User: How can a binder cover exposed aromatic and methionine side chains while accommodating the lysines and arginine beside them? That is the problem at this site on a bacterial TfoX family protein.

Target sequence: MLTPEAVERLLATLNAARPVASRKMFGGVGLYCDGAFFGVIDDDLLYLKSDAETDPTYDGEDAAPWVLPQGPMPYRQIVPAILADSEKLGERIDMAVEIWRRKNAKKKPRQGK

Starting 81-residue minibinder: SELEKLVEILLKIVSKDAESVEKKPDGTYEFKFKKGDKVAIIKLISATTYEKYENGKFIKRYEGDNSSITEILEDIMDFLK

A model of the two together, with the target as the first chain:
């Protein structure tokens, strides 16, 4: 479920940290930065992509995973303390975008033409 | 079957976003998505194997040991951006 006002506030908060585009999808909102799908808004909560390198940071703040009917997805809640800190939120967006880039663009040796 | 279970789960998540879903004579399923002039097909071959097509062109084949649902959803999210 999405509350329009809550979504608007989350998007404003995100855009204060990084340029973020959004699209409604899967009953929530998909989030993009620099062409990378980095997160979602679902049930008025913000979740960002996470992997084995970033999971320990989220575990340290008990950030809940984004859960779908089939189970947890590799996305973690941005807890209120991080939402309130635009510099840290920007760092979390950067972390999520880098995960997308590693997965979707095999880094080639210098000469990948 | 495990493929049918995957299809049921995926439908619950993406039914409002998919243009269509078709069960093919060979037992595979095709989930079609549109964005403007672009069309993506996610072809489910088994619970662990799917292919992605864009505008009729083969893009990738995924073969895994576990459920492919996370990978499918991310491919759909990337297409719909």
């Amino acid at each position: 479920m999405l509350t329009p006002e809550a979504v608007e506030r989350l998007l404003a908060t995100l855009n204060a940290a990084r340029p973020v585009a959004s699209r409604k999808m899967f009953g929530g909102v998909g989030l993009y930065c620099d062409g990378a799908f980095f997160g979602v808004i679902d049930d008025d909560l913000l979740y960002l992509k996470s992997d084995a390198e970033t999971d320990p940071t989220y575990d340290g703040e008990d950030a809940a995973p984004w859960v779908l009917p089939q189970g947890p997805m590799p996305y973690r809640q941005i807890v209120p303390a991080i939402l309130a800190d635009s510099e840290k939120l920007g760092e979390r967006i950067d972390m999520a975008v880098e995960i997308w880039r590693r997965k979707n663009a095999k880094k080639k040796p210098r000469q990948g033409k | 079957s495990e493929l049918e279970k995957l299809v049921e789960i995926l439908l619950k998540i993406v039914s409002k976003d998919a243009e269509s879903v078709e069960k093919k004579p060979d037992g595979t399923y095709e989930f079609k998505f549109k964005k403007g002039d672009k069309v993506a097909i996610i072809k489910l071959i088994s619970a662990t194997t799917y292919e992605k097509y864009e505008n009729g062109k083969f893009i990738k084949r995924y073969e895994g040991d576990n459920s492919s649902i996370t990978e499918i959803l991310e491919d759909i999210m990337d297409f719909l951006k």

Reply: It has to bury nonpolar surface without leaving charges unpaired and cut off from water. The starting design approaches mainly through two helices. Every structure and outcome here comes from computation, not experiment.

User: The first round changes the binder by Ile9→Val + Glu74→Asn. What happens?

Reply: Ile9, in the first helix, touches target Gln70. Glu74, in the second, forms salt bridges with target Lys49 and Lys103 and hydrogen-bonds to Tyr75. The modelled interface deteriorates sharply, leaving no reliable pose. Losing the negative charge is a plausible cause, though neither change is isolated.

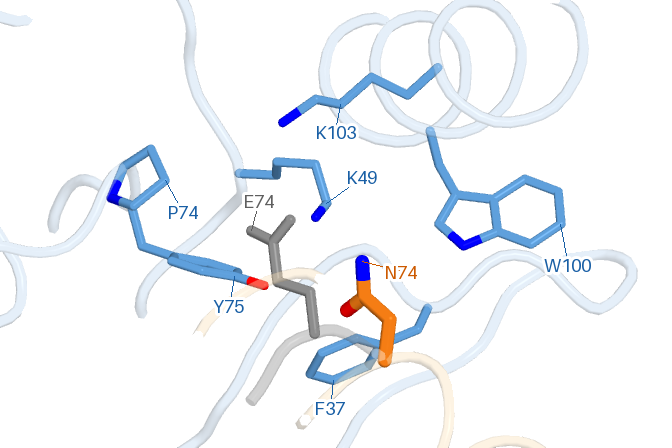
Glu74→Asn near target Lys49, Tyr75 and Lys103, with the old side chain gray, the new one orange and target residues blue. The close-ups each come from a single predicted structure, whose polar contacts are dashed; the discussion ignores those that don't recur across predictions.

User: What about Thr70→Ser + Met77→Ile?

Reply: Thr70 rests against target Met73 and Pro74; Met77 lies among target Met25, Phe26, Phe37 and Trp66. The pair is predicted to be strongly deleterious, and the binder's placement becomes uncertain. Branched isoleucine may fit poorly where flexible methionine can adapt.

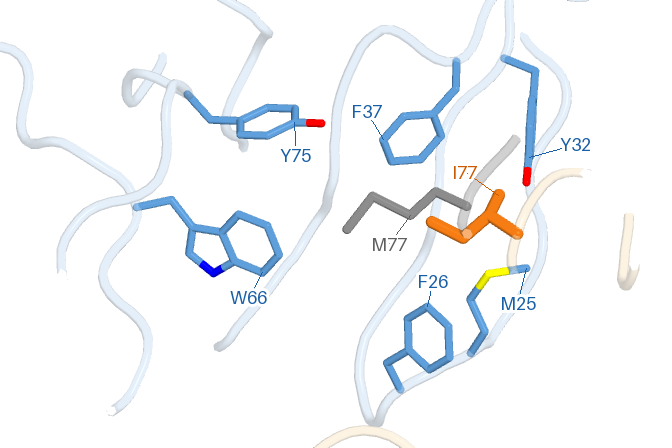
Met77→Ile among target Met25, Phe26, Phe37 and Trp66.

User: And Asp17→Ser + Met77→Tyr + Asp78→Glu?

Reply: Asp17 hydrogen-bonds to the backbone of target Phe26, Met77 occupies that nonpolar patch, and Asp78 hydrogen-bonds to target Trp100. The modelled interface deteriorates greatly, with no dependable pose. Tyrosine's rigid ring could crowd the patch.

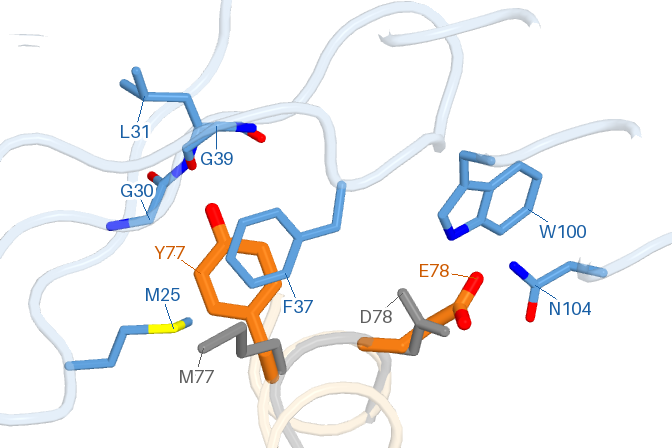
Met77→Tyr + Asp78→Glu, overlaid on the earlier pose, near target Met25, Phe37 and Trp100.

User: How does Glu71→Ala + Glu74→His + Asp78→Ser fare?

Reply: Glu71 pairs with target Lys103, Glu74 with Lys49 and Lys103, and Asp78 bonds to Trp100. This is predicted to be highly deleterious. No convincing pose emerges, probably because these acids no longer face the target's lysines.

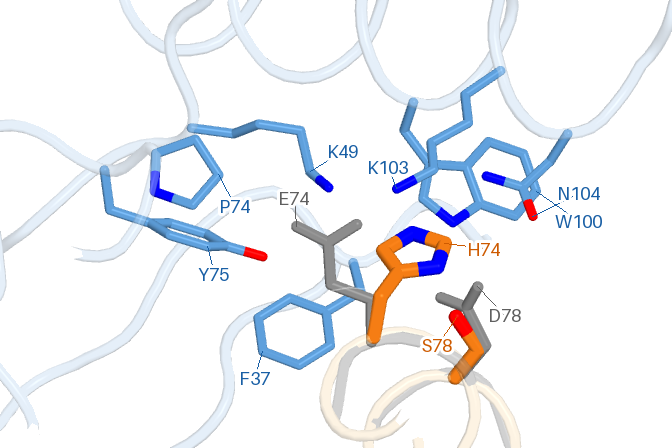
Glu74→His + Asp78→Ser, overlaid on the earlier pose, near target Lys49, Trp100 and Lys103.

User: What follows from Asp17→Asn + Leu73→Phe + Asp78→Asn?

Reply: Asp17 and Leu73 both touch target Phe26, while Asp78 bonds to Trp100. The modelled interface improves, making this the running best. In a shifted pose, binder Phe73 reaches target Met25, Phe37, Val40, Trp66 and Met73. Asn17 bonds to target Lys24's backbone, and Asn78 to target Trp100 and Asn104. This broader coverage may outweigh binder Ile13 and Val14 leaving target Phe26.

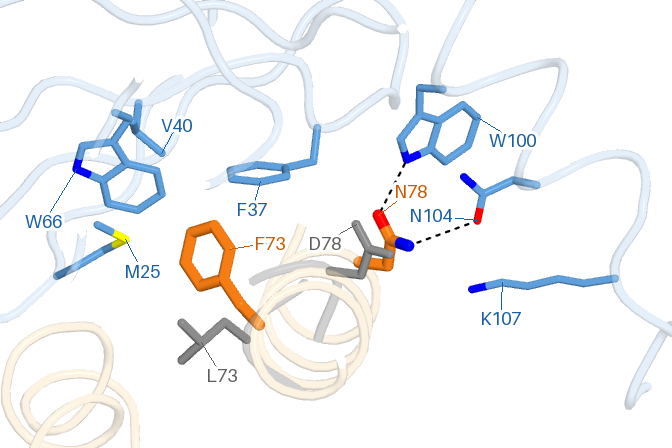
Leu73→Phe + Asp78→Asn with target Phe37, Trp66, Trp100 and Asn104.

User: And Asn17→Asp + Met77→Ala + Asn78→Asp?

Reply: The asparagines make the bonds just described, and Met77 touches target Met25 and Phe37. The combination is predicted to be beneficial and becomes the running best, carrying Phe73 and Ala77 forward. Both aspartates recover their original bonds. Ala77 meets target Phe26 and Phe37, keeping a backbone hydrogen bond to Tyr32. Binder Ile13, Val14 and Phe73 also gain contact with target Phe26, so a smaller residue at 77 may help the helices settle around that ring.

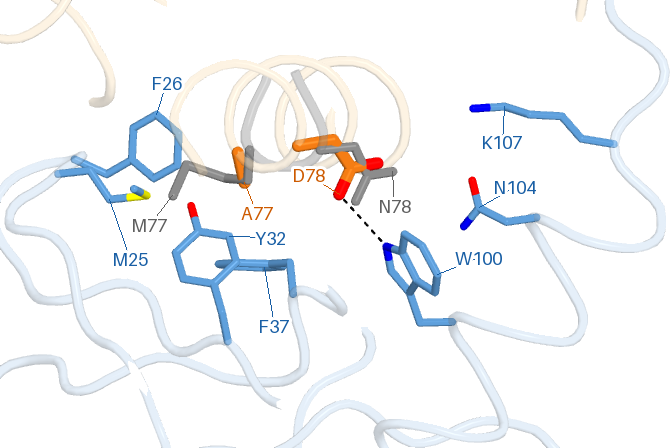
Met77→Ala + Asn78→Asp with target Phe26, Tyr32, Phe37 and Trp100.

User: What does Ile13→Val + Asp17→Glu + Glu74→Lys do?

Reply: Ile13 touches target Phe26 and Leu68, Asp17 meets target Met25 and Phe26, and Glu74 bridges the lysines. The modelled interface deteriorates severely, without a trustworthy pose. Placing a positive charge beside target Lys49 and Lys103 is a likely contributor.

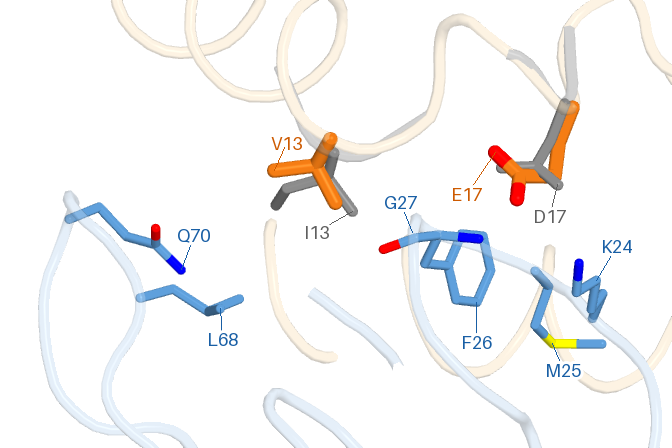
Ile13→Val + Asp17→Glu, overlaid on the earlier pose, near target Met25, Phe26 and Leu68.

User: How about Glu51→Arg + Glu71→Asp?

Reply: Glu51, on a strand, has no consistent target partner; Glu71 pairs with target Lys103. Together the changes are predicted to be strongly deleterious. Asp71 keeps the salt bridge, but the pose moves, separating binder Asp78 from target Trp100 and binder Lys81 from target Gly35. The shorter acid may pull the helix out of position, though Arg51 could also matter.

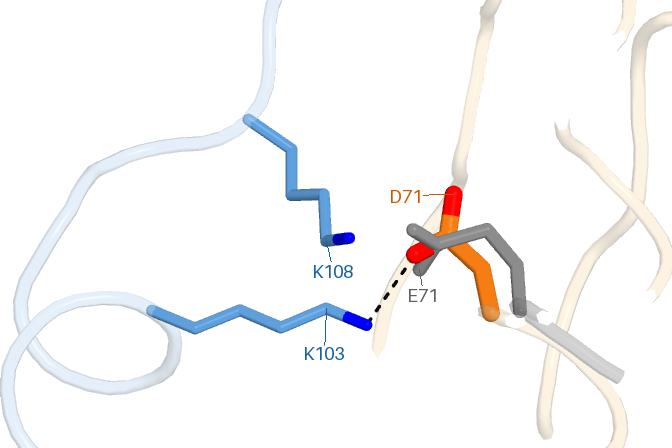
Glu71→Asp beside target Lys103 and Lys108.

User: And Ile59→Glu + Phe73→Leu?

Reply: Ile59, on a strand, makes no lasting target contact. Phe73 touches target Phe26, Phe37, Val40, Trp66 and Met73. The modelled interface improves greatly, and the running best now carries Glu59, Leu73 and Ala77. Leu73 touches just target Phe26 and Glu59 has no steady partner, so contacts do not explain the gain. Leucine may fit more easily alongside Ala77, or extra negative charge may suit this basic site.

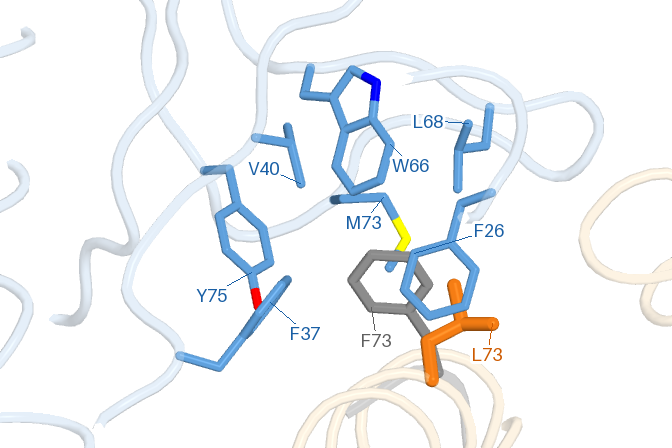
Phe73→Leu among target Phe26, Phe37, Val40 and Trp66.

User: What comes of Lys60→Val + Leu80→Phe?

Reply: Lys60, on a strand, sits near target Lys107, and Leu80's backbone bonds to target Arg23. The modelled interface deteriorates markedly. Val60 grazes target Lys107 and Pro109, Phe80 leans on Arg23, and binder Glu74 loses a contact with target Phe37. The ring may disturb the helix end, outweighing any relief of repulsion.

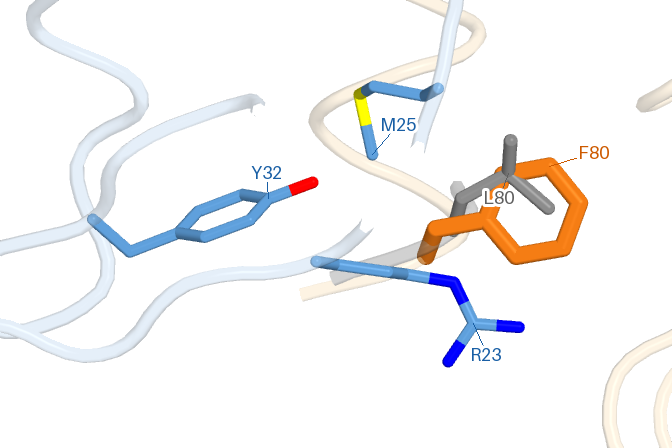
Leu80→Phe near target Arg23, Met25 and Tyr32.

User: What about Leu73→Met + Glu74→Asp + Asp78→Pro?

Reply: The original residues engage the target's Phe26, lysine pair and Trp100, respectively. The set is predicted to be severely deleterious, with no reliable placement. Proline can distort a helix, and aspartate may be too short to reach both lysines.

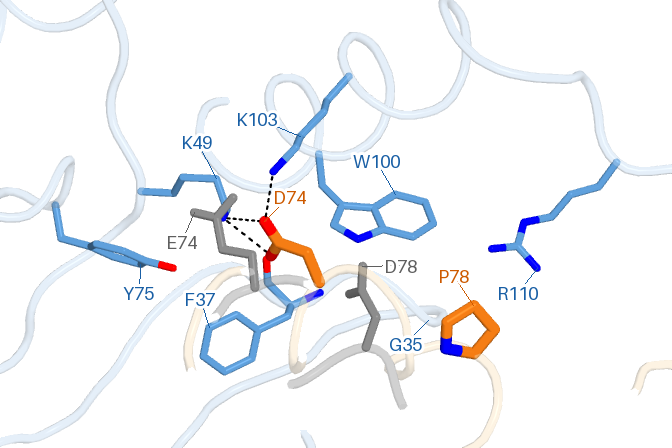
Glu74→Asp + Asp78→Pro near target Lys49, Trp100 and Lys103.

User: And Val14→Tyr + Lys35→Ser + Thr70→Arg?

Reply: Val14 touches target Phe26, strand residue Lys35 lies near target Arg23, and Thr70 meets target Met73 and Pro74. Here the modelled interface deteriorates steeply. Tyr14 and Arg70 keep those partners and Ser35 skims Arg23, while binder Glu74 leaves target Phe37. Added bulk may alter the seating, but the contacts offer no clear explanation.

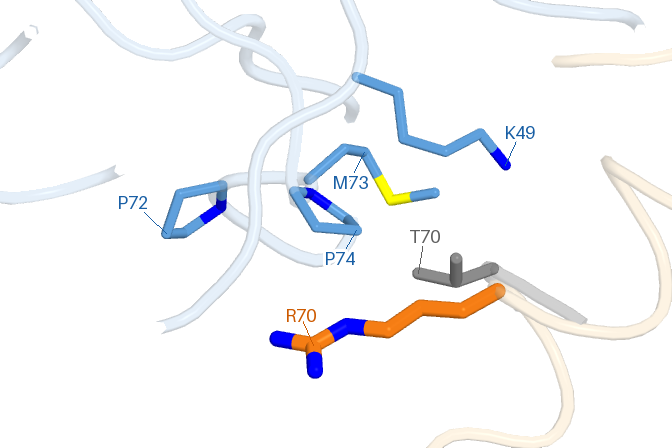
Thr70→Arg beside target Lys49, Met73 and Pro74.

User: How does Ile9→Thr + Glu71→Tyr + Asp75→Ala turn out?

Reply: Ile9 touches target Gln70, Glu71 pairs with target Lys103, and Asp75 brushes target Lys107. This round is predicted to be deleterious. Thr9 retains its partner, but neither Tyr71 nor Ala75 holds a contact, suggesting a cost for removing acids near the lysines.

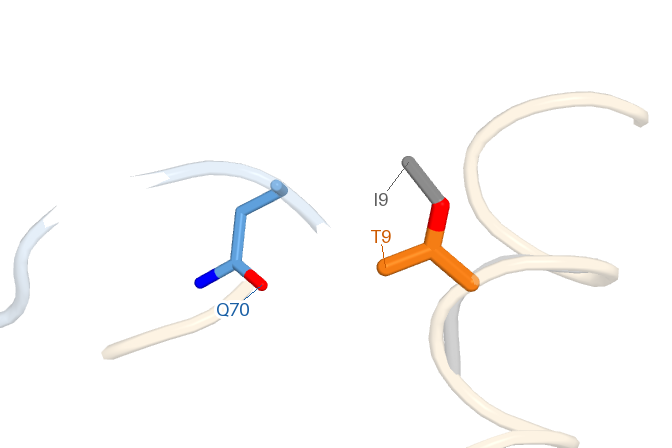
Ile9→Thr beside target Gln70.

User: What happens with Ile69→Thr + Asp75→Leu + Lys81→Thr?

Reply: Ile69 contacts target Gln70 and Met73, Asp75 borders target Lys107, and terminal Lys81 rests on target Tyr32 and Gly35. The modelled interface deteriorates substantially. Of these target partners, only Gln70 and Tyr32 remain, so reduced coverage and lost negative charge may both contribute.

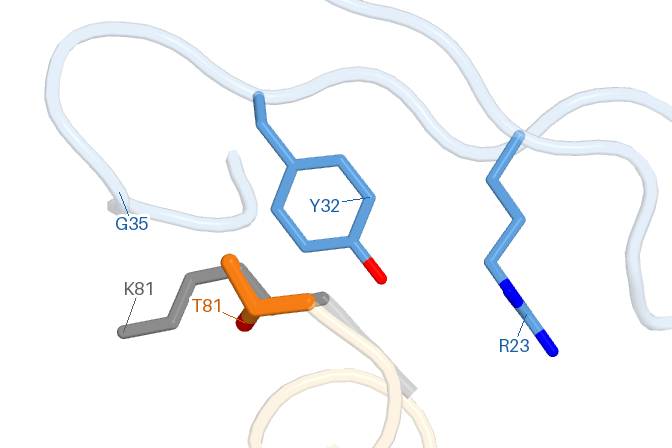
Lys81→Thr near target Arg23, Tyr32 and Gly35.

User: And Ile13→Leu + Ala77→Gln?

Reply: Ile13 lies against target Phe26 and Leu68, and Ala77 against target Phe26 and Phe37. The pair is predicted to be highly deleterious, leaving the pose unresolved. Glutamine's polar amide may be poorly accommodated between those rings.

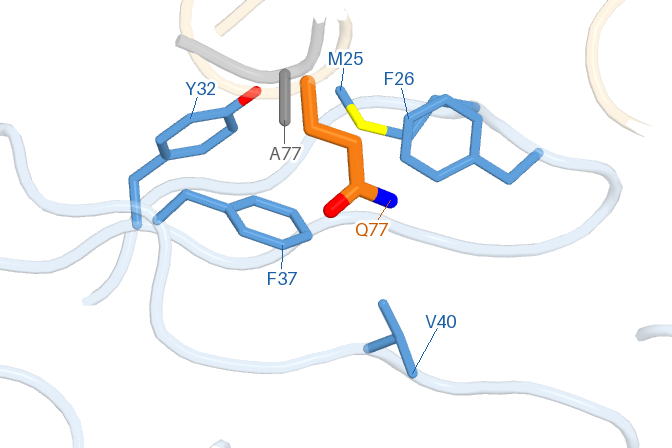
Ala77→Gln, overlaid on the earlier pose, near target Phe26, Tyr32 and Phe37.

User: What does Ile13→Met + Asp78→Arg + Lys81→Gln give?

Reply: Ile13 touches target Phe26 and Leu68, Asp78 bonds to target Trp100, and Lys81 meets target Tyr32 and Gly35. The modelled interface deteriorates sharply. Met13 additionally reaches target Trp66 and Gln81 keeps its partners. Arg78 touches Trp100 without the hydrogen bond and approaches target Lys107, where repulsion plausibly adds to the loss.

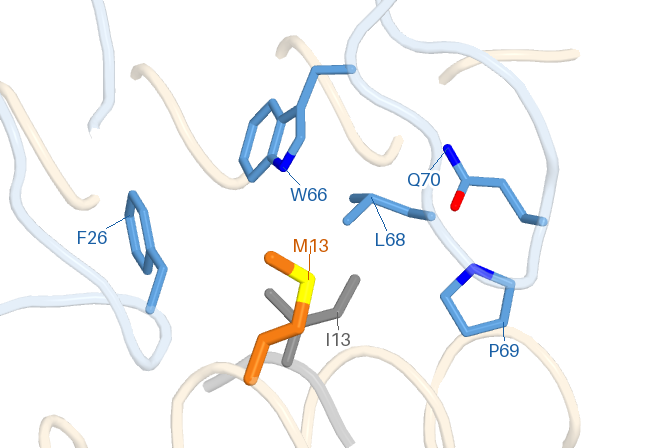
Ile13→Met among target Phe26, Trp66 and Leu68.

User: How about Ala77→Arg + Lys81→Ala?

Reply: Ala77 adjoins target Phe26 and Phe37, while Lys81 covers target Tyr32 and Gly35. These changes are predicted to be strongly deleterious, and no credible pose remains. Burying a long, charged side chain in the aromatic patch is probably costly.

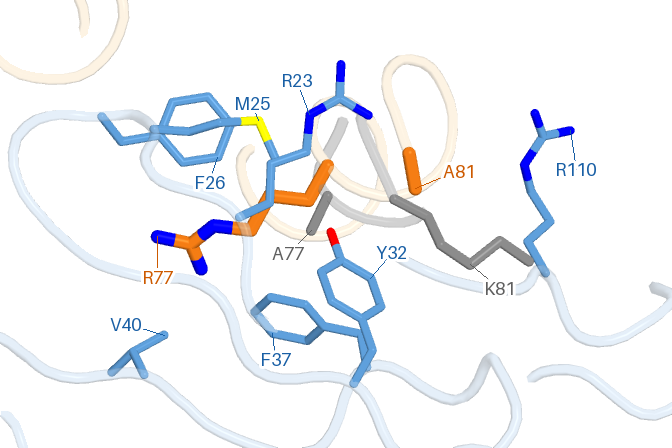
Ala77→Arg + Lys81→Ala near target Phe26, Tyr32 and Phe37.

User: And Ile9→Phe + Leu73→Ala + Leu80→Glu?

Reply: The original residues meet target Gln70, Phe26 and Arg23, respectively. The modelled interface deteriorates greatly, and the binder cannot be placed reliably. Alanine at 73 may leave a gap that leucine or phenylalanine fills, although the other changes could share responsibility.

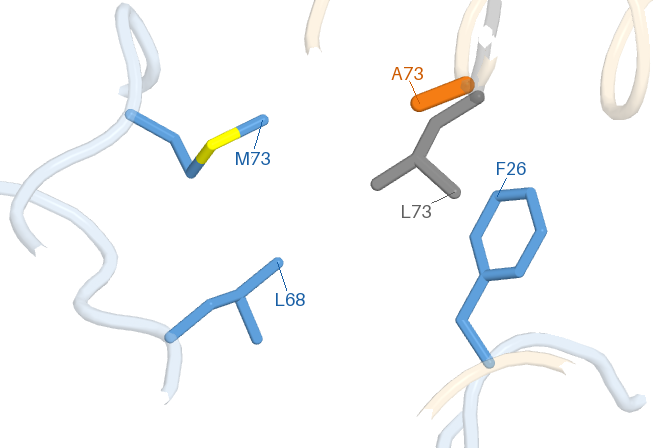
Leu73→Ala, overlaid on the earlier pose, near target Phe26, Leu68 and Met73.

User: Which design is best overall, and what does this target want?

Reply: The best comes from round nine: SELEKLVEILLKIVSKDAESVEKKPDGTYEFKFKKGDKVAIIKLISATTYEKYENGKFEKRYEGDNSSITEILEDIADFLK

It differs from the start by Ile59→Glu + Met77→Ala, and its modelled interface is much improved and confidently predicted.

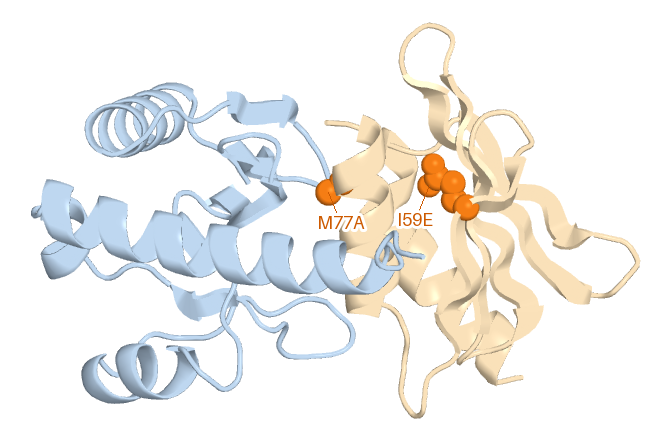
The final complex, with the target pale blue, the binder pale orange, and binder Glu59 and Ala77 as orange spheres.

The predictions favor nonpolar binder residues around target Phe26: Ile13, Val14, Leu73, Ile76 and a small Ala77, with Asp17 bonding to the target backbone. Alongside them, they favor an acidic helix face, with Glu71 and Glu74 meeting the target's lysines and Asp78 bonding to its Trp100. Binder Ile69, Thr70, Leu80 and Lys81 cover the edges.

They disfavor branched, bulky aromatic or long polar side chains at binder position 77, positive charge at 74 or 78, shortened or neutralized glutamates at 71 and 74, and proline within that helix. Because every round combines changes, these individual preferences remain inferences. Overall, the predictions favor a close fit and complementary charge over simply touching more of the target.